# Antibody Side Chains at the Interface with SdhE

The target is the FAD assembly factor SdhE from Xanthomonas campestris pv. campestris.

Target sequence: MEKEMDEDTLLKKLRWRCRRGMRELDQLFGRYLDRRWAQAPAAERAVFLQLLDCEDDKLWRWFMGYEACPDADNAALIADIRAMPA

Starting antibody Fv, numbered sequentially along each chain: VH: EVQLVQSGAEVKKPGESLKISCKGSGYTFTSYYIGWVRQMPGKGLEWMGMIYIGHSSAYYSEKFKVQVTISADKSISTAYLQWSSLKASDTAMYYCARSPSDKPTILDYWGQGTLVTVSS VL: DIVMTQTPLSLSVTPGQPASISCRSSQSLLKSLIFTSLHWYLQKPGQSPQLLIYEVSNRASGVPDRFSGSGSGTDFTLKISRVEAEDVGVYYCMQAPHPPMTFGQGTKVEIK

Here is the predicted structure of the unmutated complex.
């Protein structure tokens, strides 16, 4: 049950970190947490946490296609999130 | 009061270099993008690219990517559009416009424009 | 690049009458988001462009409520319920969902 408490605390922290104040990012990150996070393997979760540490301008450009993301793992996850339906 | 003040009109010959400026005031310059828009004589608007002032990193429309450089100097709240070698086809009005960092696609204030004339 | 096609290219309107401008994108502007970055600008004679409508239907600050925007996907419309003399100029739509941002070719609105 300690794992379940840790996951609940983690999800609350992640939900807070996903609120960027940009409508695009808020929707895309929230969608990932709602639909994918629970089933995501540990390696994918690690990439998502790295994305959340990036600056909003960089994230916006990458997610909207205004700049290519240089990291291959980040770029792959960005593409997957962008492909998720509204 | 938010203002974007652009440098004055330019008359140039083909092959010359040029750097035009856009100075922002009345707001926190580093919290905004500056975009550049071209309007050829009698024609519509063309988006050239933008720079996020906080990082000074730029994105270009592919049409303009090798033709111009977009840069900024945060210390004087100024963005620049620069050509290394002008062509007659660069004759146009050039506008700068800002967008908020949280709404990057919305060009909410525009400069007065800089007319660039390139002729032999 | 996404082509934005405006119709008509020119519009002559009797003062007080409605006007409608269509903007059509070469691809859907739906990008798996609940909003669409499709904006309208007005360039009055001898002036810089100014923001009129953002995200399809939101009026920019100071824009009168006789201006309204609508649409989704590929088809968007700007309406002026009662055209006034100050509304003359060239109206541009602009899409942002598909980099680079692209403008329509413009619709010139005149008073007849």

All structures and binding outcomes here are computed predictions, not measurements.

## Heavy-chain loops paired with light-chain loops

Heavy-chain His55, in CDR-H2, rests against target Glu55 and hydrogen-bonds to it, while light-chain Ser37, in CDR-L1, grazes target Glu24. Following H55D and S37F, how does the antibody compare with the starting design?

It is predicted to bind worse, so the start remains the working design. Asp55 forms salt bridges with target Lys58 and Arg61 but lies near target Glu67, and Phe37 packs against target Glu24. Repulsion from Glu67 may contribute, though this round cannot separate the changes.

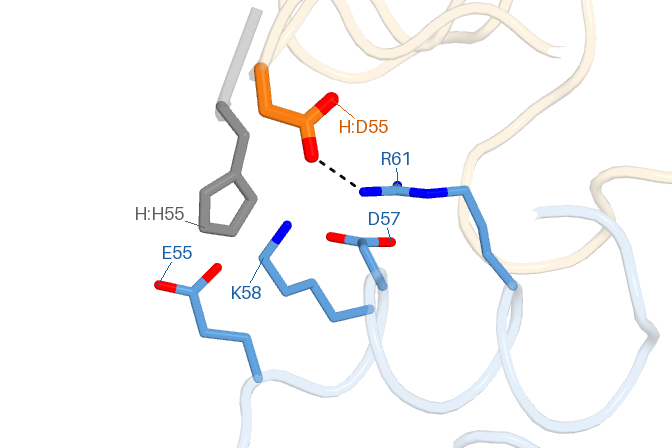
Heavy-chain H55D, with the old side chain gray, the new one orange, and target Glu55, Asp57, Lys58 and Arg61 blue. The close-ups each come from a single predicted structure, whose polar contacts are dashed; a bond that most other predictions lack is treated as absent in the text.

Heavy-chain H55M replaces the same histidine beside target Glu55, and light-chain M101L replaces a CDR-L3 methionine lying against target Tyr66. What verdict describes the predicted effect on binding?

Decline. The drop is large, and both changes are discarded. The antibody has no reliable placement on the target, so the loss of histidine's hydrogen bond and a poor fit of branched leucine are only possible explanations.

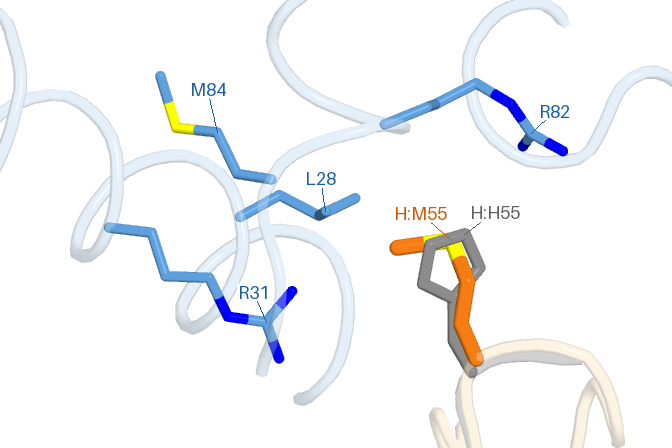
Heavy-chain H55M, with the earlier antibody overlaid on the new pose and target Leu28, Arg31, Arg82 and Met84 drawn.

Heavy-chain Pro104, in CDR-H3, sits against target Met22 and Trp60, and light-chain Pro99, in CDR-L3, against target Gly65 and Tyr66. Do P104F and P99W together disrupt association?

Yes, predicted association is severely disrupted, and the prolines stay. No dependable binding arrangement emerges. Large aromatic rings may not fit where compact prolines shape the loops, but either change could be responsible.

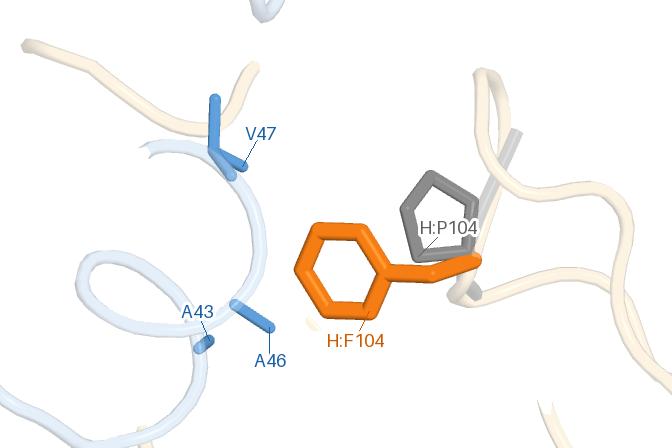
Heavy-chain P104F, with the earlier antibody overlaid on the new pose and target Ala43, Ala46 and Val47 drawn.

Heavy-chain Tyr59, in CDR-H2, contacts target Tyr66, while light-chain Lys31, in CDR-L1, lies near the similarly charged target Arg82. What consequence do Y59R and K31N have for binding?

Modelled binding becomes far weaker, and the pair is dropped. The complex is too uncertain to read contacts from. Losing aromatic packing may cost more than relieving charge repulsion returns, although neither change is tested alone.

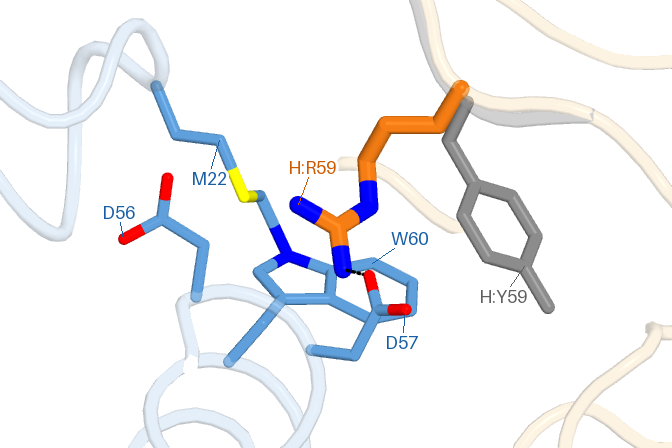
Heavy-chain Y59R, with the earlier antibody overlaid on the new pose and target Met22, Asp56, Asp57 and Trp60 drawn.

## CDR-L1, with CDR-H1 and CDR-H3

Light-chain Ser32, in CDR-L1, makes a backbone hydrogen bond with target Arg31. What does S32F do to affinity?

It leaves predicted affinity about the same, and the working design stands. Phe32 keeps the backbone bond and reaches target Leu28, Met64 and Arg82. Meanwhile, light-chain Leu33 trades target Leu28 for Met64, heavy-chain Met50 leaves target Trp60, and heavy-chain His55 loses its hydrogen bond. These losses plausibly offset the added packing.

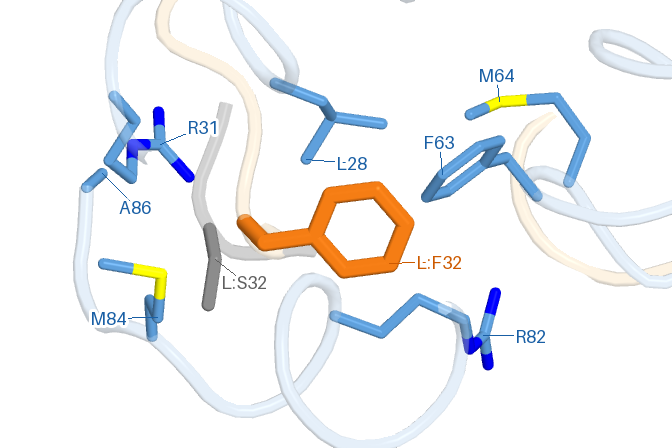
Light-chain S32F among target Leu28, Arg31, Phe63, Met64 and Arg82.

Heavy-chain Tyr33, in CDR-H1, touches and hydrogen-bonds to target Asp57. Light-chain Ile34, in CDR-L1, meets target Gln27 through packing and a backbone hydrogen bond. Does a variant with Y33T and I34T outperform the working design?

No, it is predicted to underperform badly and is set aside. Its position on the target is uncertain. Threonine is smaller than either original residue, so lost packing at one or both sites is a reasonable guess.

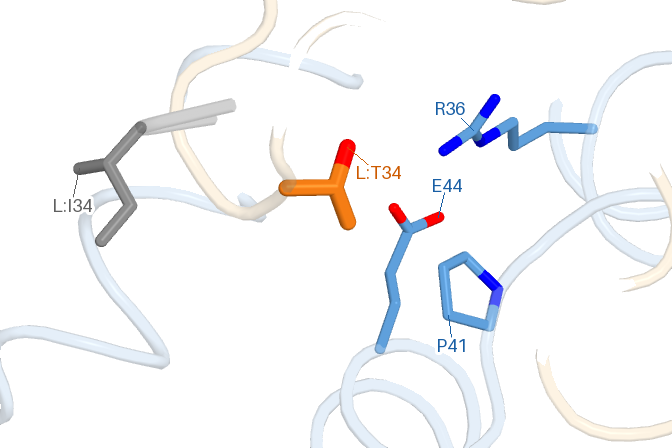
Light-chain I34T, with the earlier antibody overlaid on the new pose and target Arg36, Pro41 and Glu44 drawn.

Light-chain Ser32 has its backbone bond to target Arg31, and its neighbor Leu33 lies against target Glu24, Gln27 and Leu28. Following S32F and L33G, how does the antibody compare with the working design?

It is predicted to bind better, and both changes are carried forward. Phe32 makes the same contacts as before, Gly33 only brushes target Ala86, and light-chain Ile34 loses its backbone bond to target Gln27. Since S32F alone is neutral, L33G makes the difference in this setting. The contacts do not show why, but glycine may give the loop freedom to accommodate the ring.

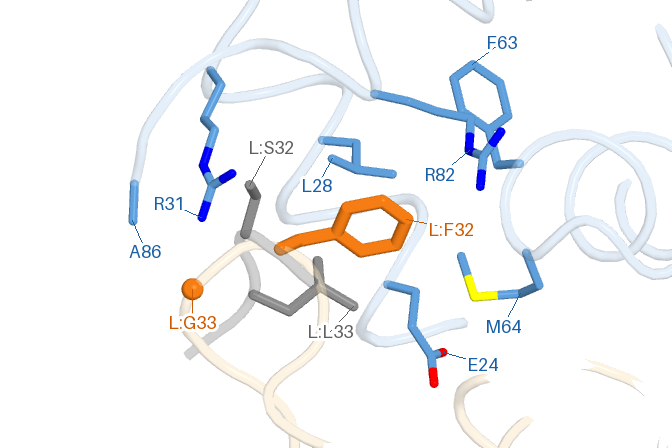
Light-chain S32F and L33G with target Glu24, Leu28, Arg31, Met64, Arg82 and Ala86.

Light-chain S37F now comes alone, replacing the serine that skims target Glu24. What is the expected effect on binding?

Improvement. The change joins the working design. Phe37 packs against target Glu24 and Met64, while light-chain Phe32 exchanges target Arg82 for Phe63. The ring probably fills space that serine leaves open, offering a nonpolar surface to the target's methionine.

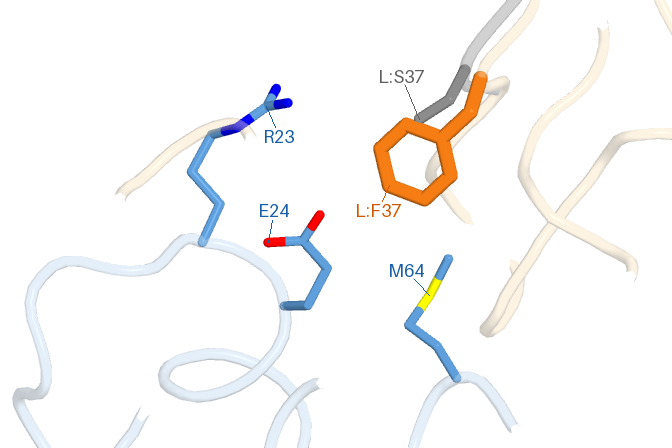
Light-chain S37F beside target Arg23, Glu24 and Met64.

Heavy-chain Ser101, in CDR-H3, scarcely reaches target Met22, and light-chain Phe35, in CDR-L1, lies across target Arg23, Glu24 and Gln27. Do S101I and F35Y disrupt association?

Yes, computed association suffers greatly, and neither is kept. Ile101 still makes only marginal contact. Tyr35 retains the ring's packing and adds a hydrogen bond to target Gln27, while heavy-chain Ser57 loses its bond to target Arg61. These modest shifts do not explain so large a loss or identify the change behind it.

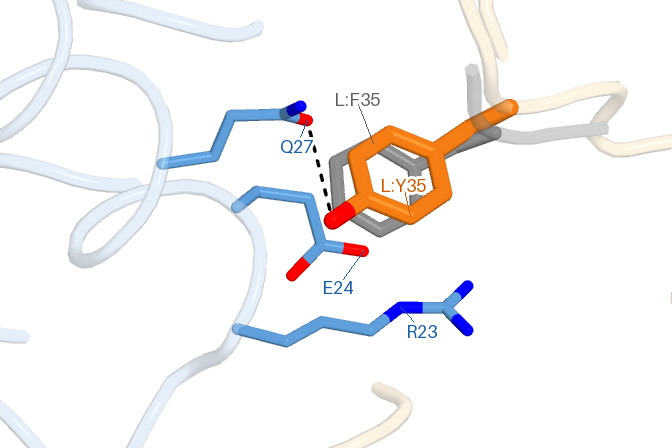
Light-chain F35Y beside target Arg23, Glu24 and Gln27.

Heavy-chain Lys103, in CDR-H3, holds a positive charge near target Arg23. What consequence does K103R have for binding?

Predicted binding probably becomes weaker, so lysine stays. Arginine preserves the like-charge pairing and presumably relieves none of the repulsion. Elsewhere, heavy-chain Tyr33 gains packing with target Trp60 and Arg61, and heavy-chain Ser57 bonds to target Glu67, leaving no clear cause for a decline.

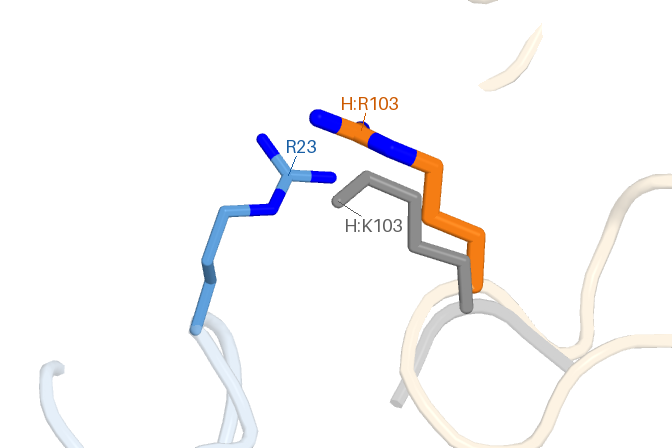
Heavy-chain K103R near target Arg23.

## Around target Arg61 and Tyr66

Heavy-chain His55 at this stage simply leans on target Glu55. What does H55D alone do to affinity?

It raises predicted affinity and enters the working design. Asp55 forms salt bridges with target Lys58 and Arg61. Heavy-chain Tyr33 also gains packing and a hydrogen bond with Arg61, and heavy-chain Ser57 bonds to target Glu67.

A carboxylate seems well suited to these basic helix residues. Yet H55D with S37F lowers predicted binding in the first round, where light-chain Phe32 and Gly33 are absent and Asp55 sits close to target Glu67. The benefit apparently depends on how the rest of the antibody is seated.

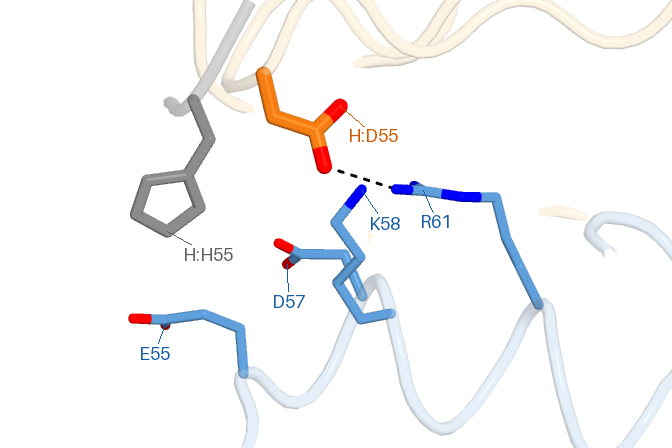
Heavy-chain H55D with target Glu55, Asp57, Lys58 and Arg61.

Light-chain Pro99 rests on the target loop at Gly65 and Tyr66. Is it fair to say that P99N outperforms the working design?

No, its modelled binding falls far short, and proline is retained. Asn99 keeps contact with target Tyr66 but loses Gly65, and heavy-chain Tyr59 takes over from Ser57 in bonding to target Glu67. A flexible, polar residue likely cannot reproduce the close fit of proline's ring.

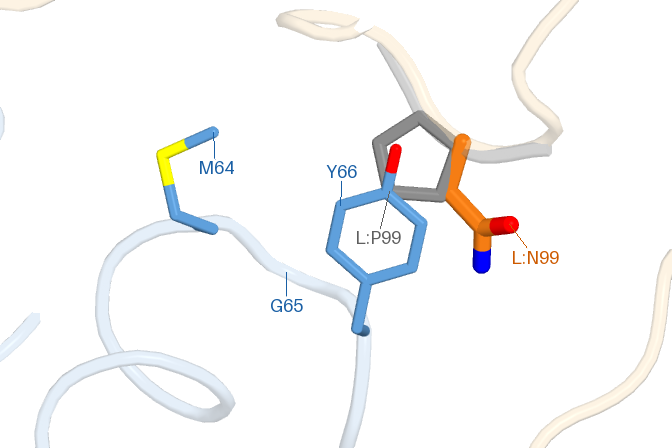
Light-chain P99N beside target Met64, Gly65 and Tyr66.

Heavy-chain Tyr33 now lies against target Arg61 and hydrogen-bonds to it. Following Y33R, how does binding compare with that of the working design?

It is predicted to be worse, and the change is dropped. Arg33 makes a salt bridge with target Asp57 but gives up Arg61, while heavy-chain Trp47 and Met50 lose target Tyr66. The new charge pair apparently fails to repay the lost packing and hydrogen bond.

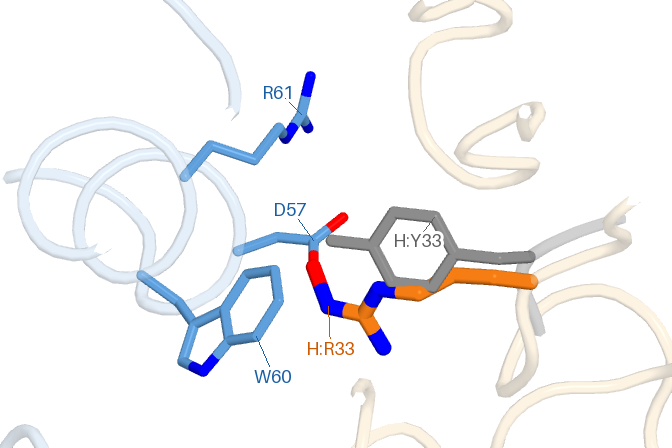
Heavy-chain Y33R with target Asp57, Trp60 and Arg61.

Heavy-chain Y33W puts a larger aromatic in place of the same tyrosine next to target Arg61. Which word sums up the predicted effect on binding?

Decline, and a steep one, so tyrosine stays. Trp33 packs against target Trp60 and Arg61 without the hydrogen bond. Heavy-chain Trp47 loses target Tyr66, and heavy-chain Ser57 its bond to target Glu67. Together with Y33R, this suggests that the site favors tyrosine's particular combination of ring size and hydroxyl group.

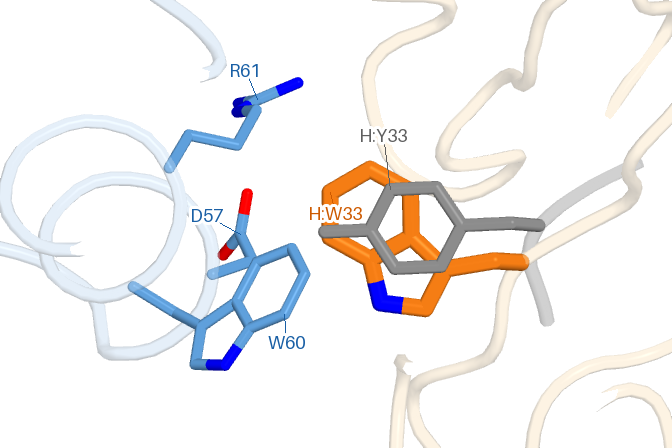
Heavy-chain Y33W with target Asp57, Trp60 and Arg61.

## Around target Met22 and Trp60

Heavy-chain Asp102, in CDR-H3, makes only glancing contact with target Met22. Does D102I disrupt association?

Yes, the predicted disruption is large, and aspartate remains. Ile102 merely brushes target Gly21, Met22 and Glu24, while heavy-chain Asp55 loses its salt bridge to target Lys58. Local contacts explain little here, and the aspartate may instead support the loop's shape or suit a position exposed to water.

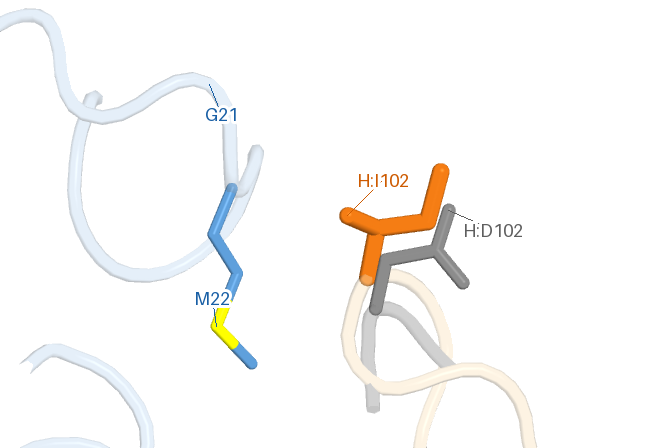
Heavy-chain D102I near target Gly21 and Met22.

Heavy-chain Asp55 pairs with target Lys58 and Arg61, and light-chain Ala96, in CDR-L3, has a backbone hydrogen bond with target Tyr66. What follows for binding from D55W and A96Y?

Computed binding becomes much weaker, and neither change is adopted. Trp55 rests against target Glu55, with the salt bridges gone. Tyr96 keeps the backbone bond, hydrogen-bonds to target Trp60 and packs against Trp60, Met64 and Tyr66. The lost charge pairing may outweigh these additions, though crowding by the tyrosine could also contribute.

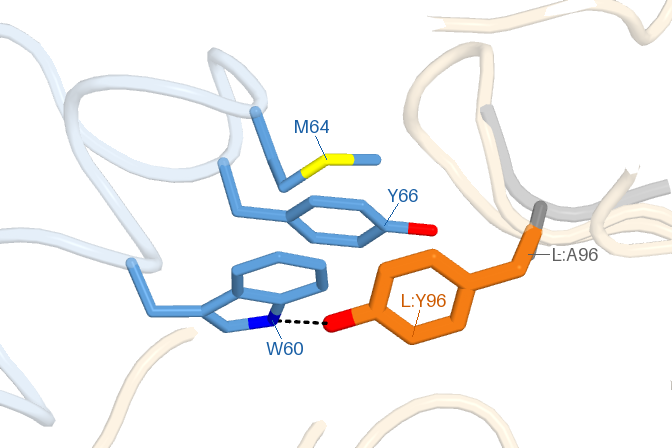
Light-chain A96Y among target Trp60, Met64 and Tyr66.

Heavy-chain Thr105, in CDR-H3, sits against target Trp60. What does T105L do to affinity?

It sharply reduces predicted affinity, so threonine is kept. Leu105 reaches both Trp60 and Tyr66 on the target, but heavy-chain Trp47 loses Tyr66. Heavy-chain Tyr33 also stops packing against target Arg61, and heavy-chain Asp55 parts from target Lys58. The longer side chain may wedge the neighboring surfaces apart.

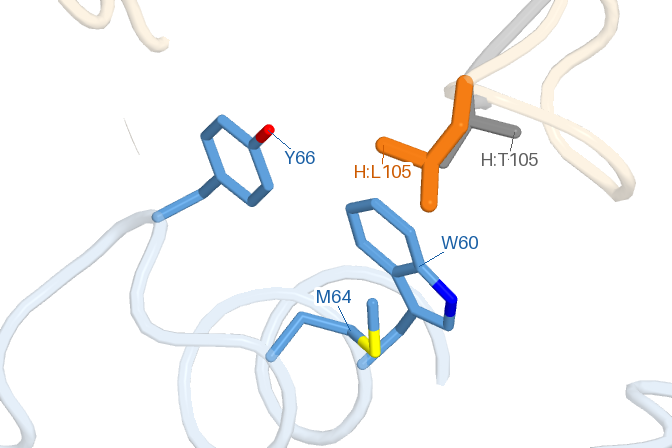
Heavy-chain T105L among target Trp60, Met64 and Tyr66.

## The whole interface

The best design overall carries heavy-chain H55D and light-chain S32F, L33G and S37F. It is predicted to bind far better than the start, and its interface is modelled with confidence.

Its sequence: VH: EVQLVQSGAEVKKPGESLKISCKGSGYTFTSYYIGWVRQMPGKGLEWMGMIYIGDSSAYYSEKFKVQVTISADKSISTAYLQWSSLKASDTAMYYCARSPSDKPTILDYWGQGTLVTVSS VL: DIVMTQTPLSLSVTPGQPASISCRSSQSLLKFGIFTFLHWYLQKPGQSPQLLIYEVSNRASGVPDRFSGSGSGTDFTLKISRVEAEDVGVYYCMQAPHPPMTFGQGTKVEIK

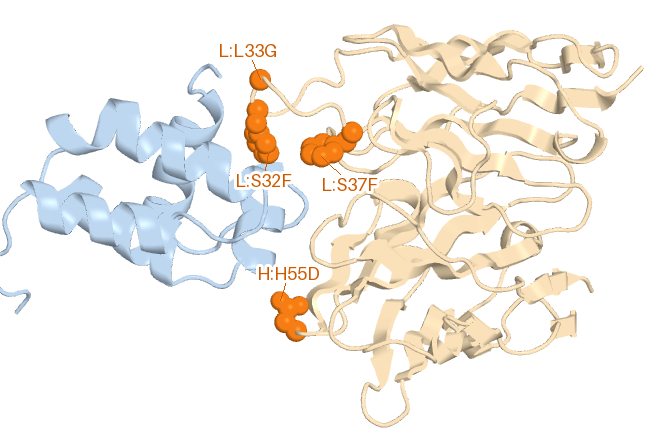
The whole final complex, with the target pale blue, the antibody pale orange and the side chains that differ from the start as orange spheres.

Along target Glu24, Gln27, Leu28 and Met64, the predictions favor aromatic packing from CDR-L1: light-chain Phe32 with a small Gly33 beside it, Phe37, and the retained Phe35. With that loop in place, they favor aspartate at heavy-chain position 55, facing target Lys58 and Arg61, and tyrosine at heavy-chain position 33, packing against and hydrogen-bonding to Arg61.

The favored design surrounds target Tyr66 with heavy-chain Trp47 from the framework, heavy-chain Met50 and Tyr59, and light-chain Pro99 and Met101, with a backbone bond from light-chain Ala96. Compact heavy-chain Pro104 and Thr105 cover target Trp60, and light-chain Glu55 pairs with target Arg23.

The predictions disfavor arginine or tryptophan at heavy-chain position 33, isoleucine at 102, leucine at 105, and asparagine at light-chain position 99. They tend to reward a new contact when the surrounding network survives, especially around target Lys58, Arg61 and Tyr66.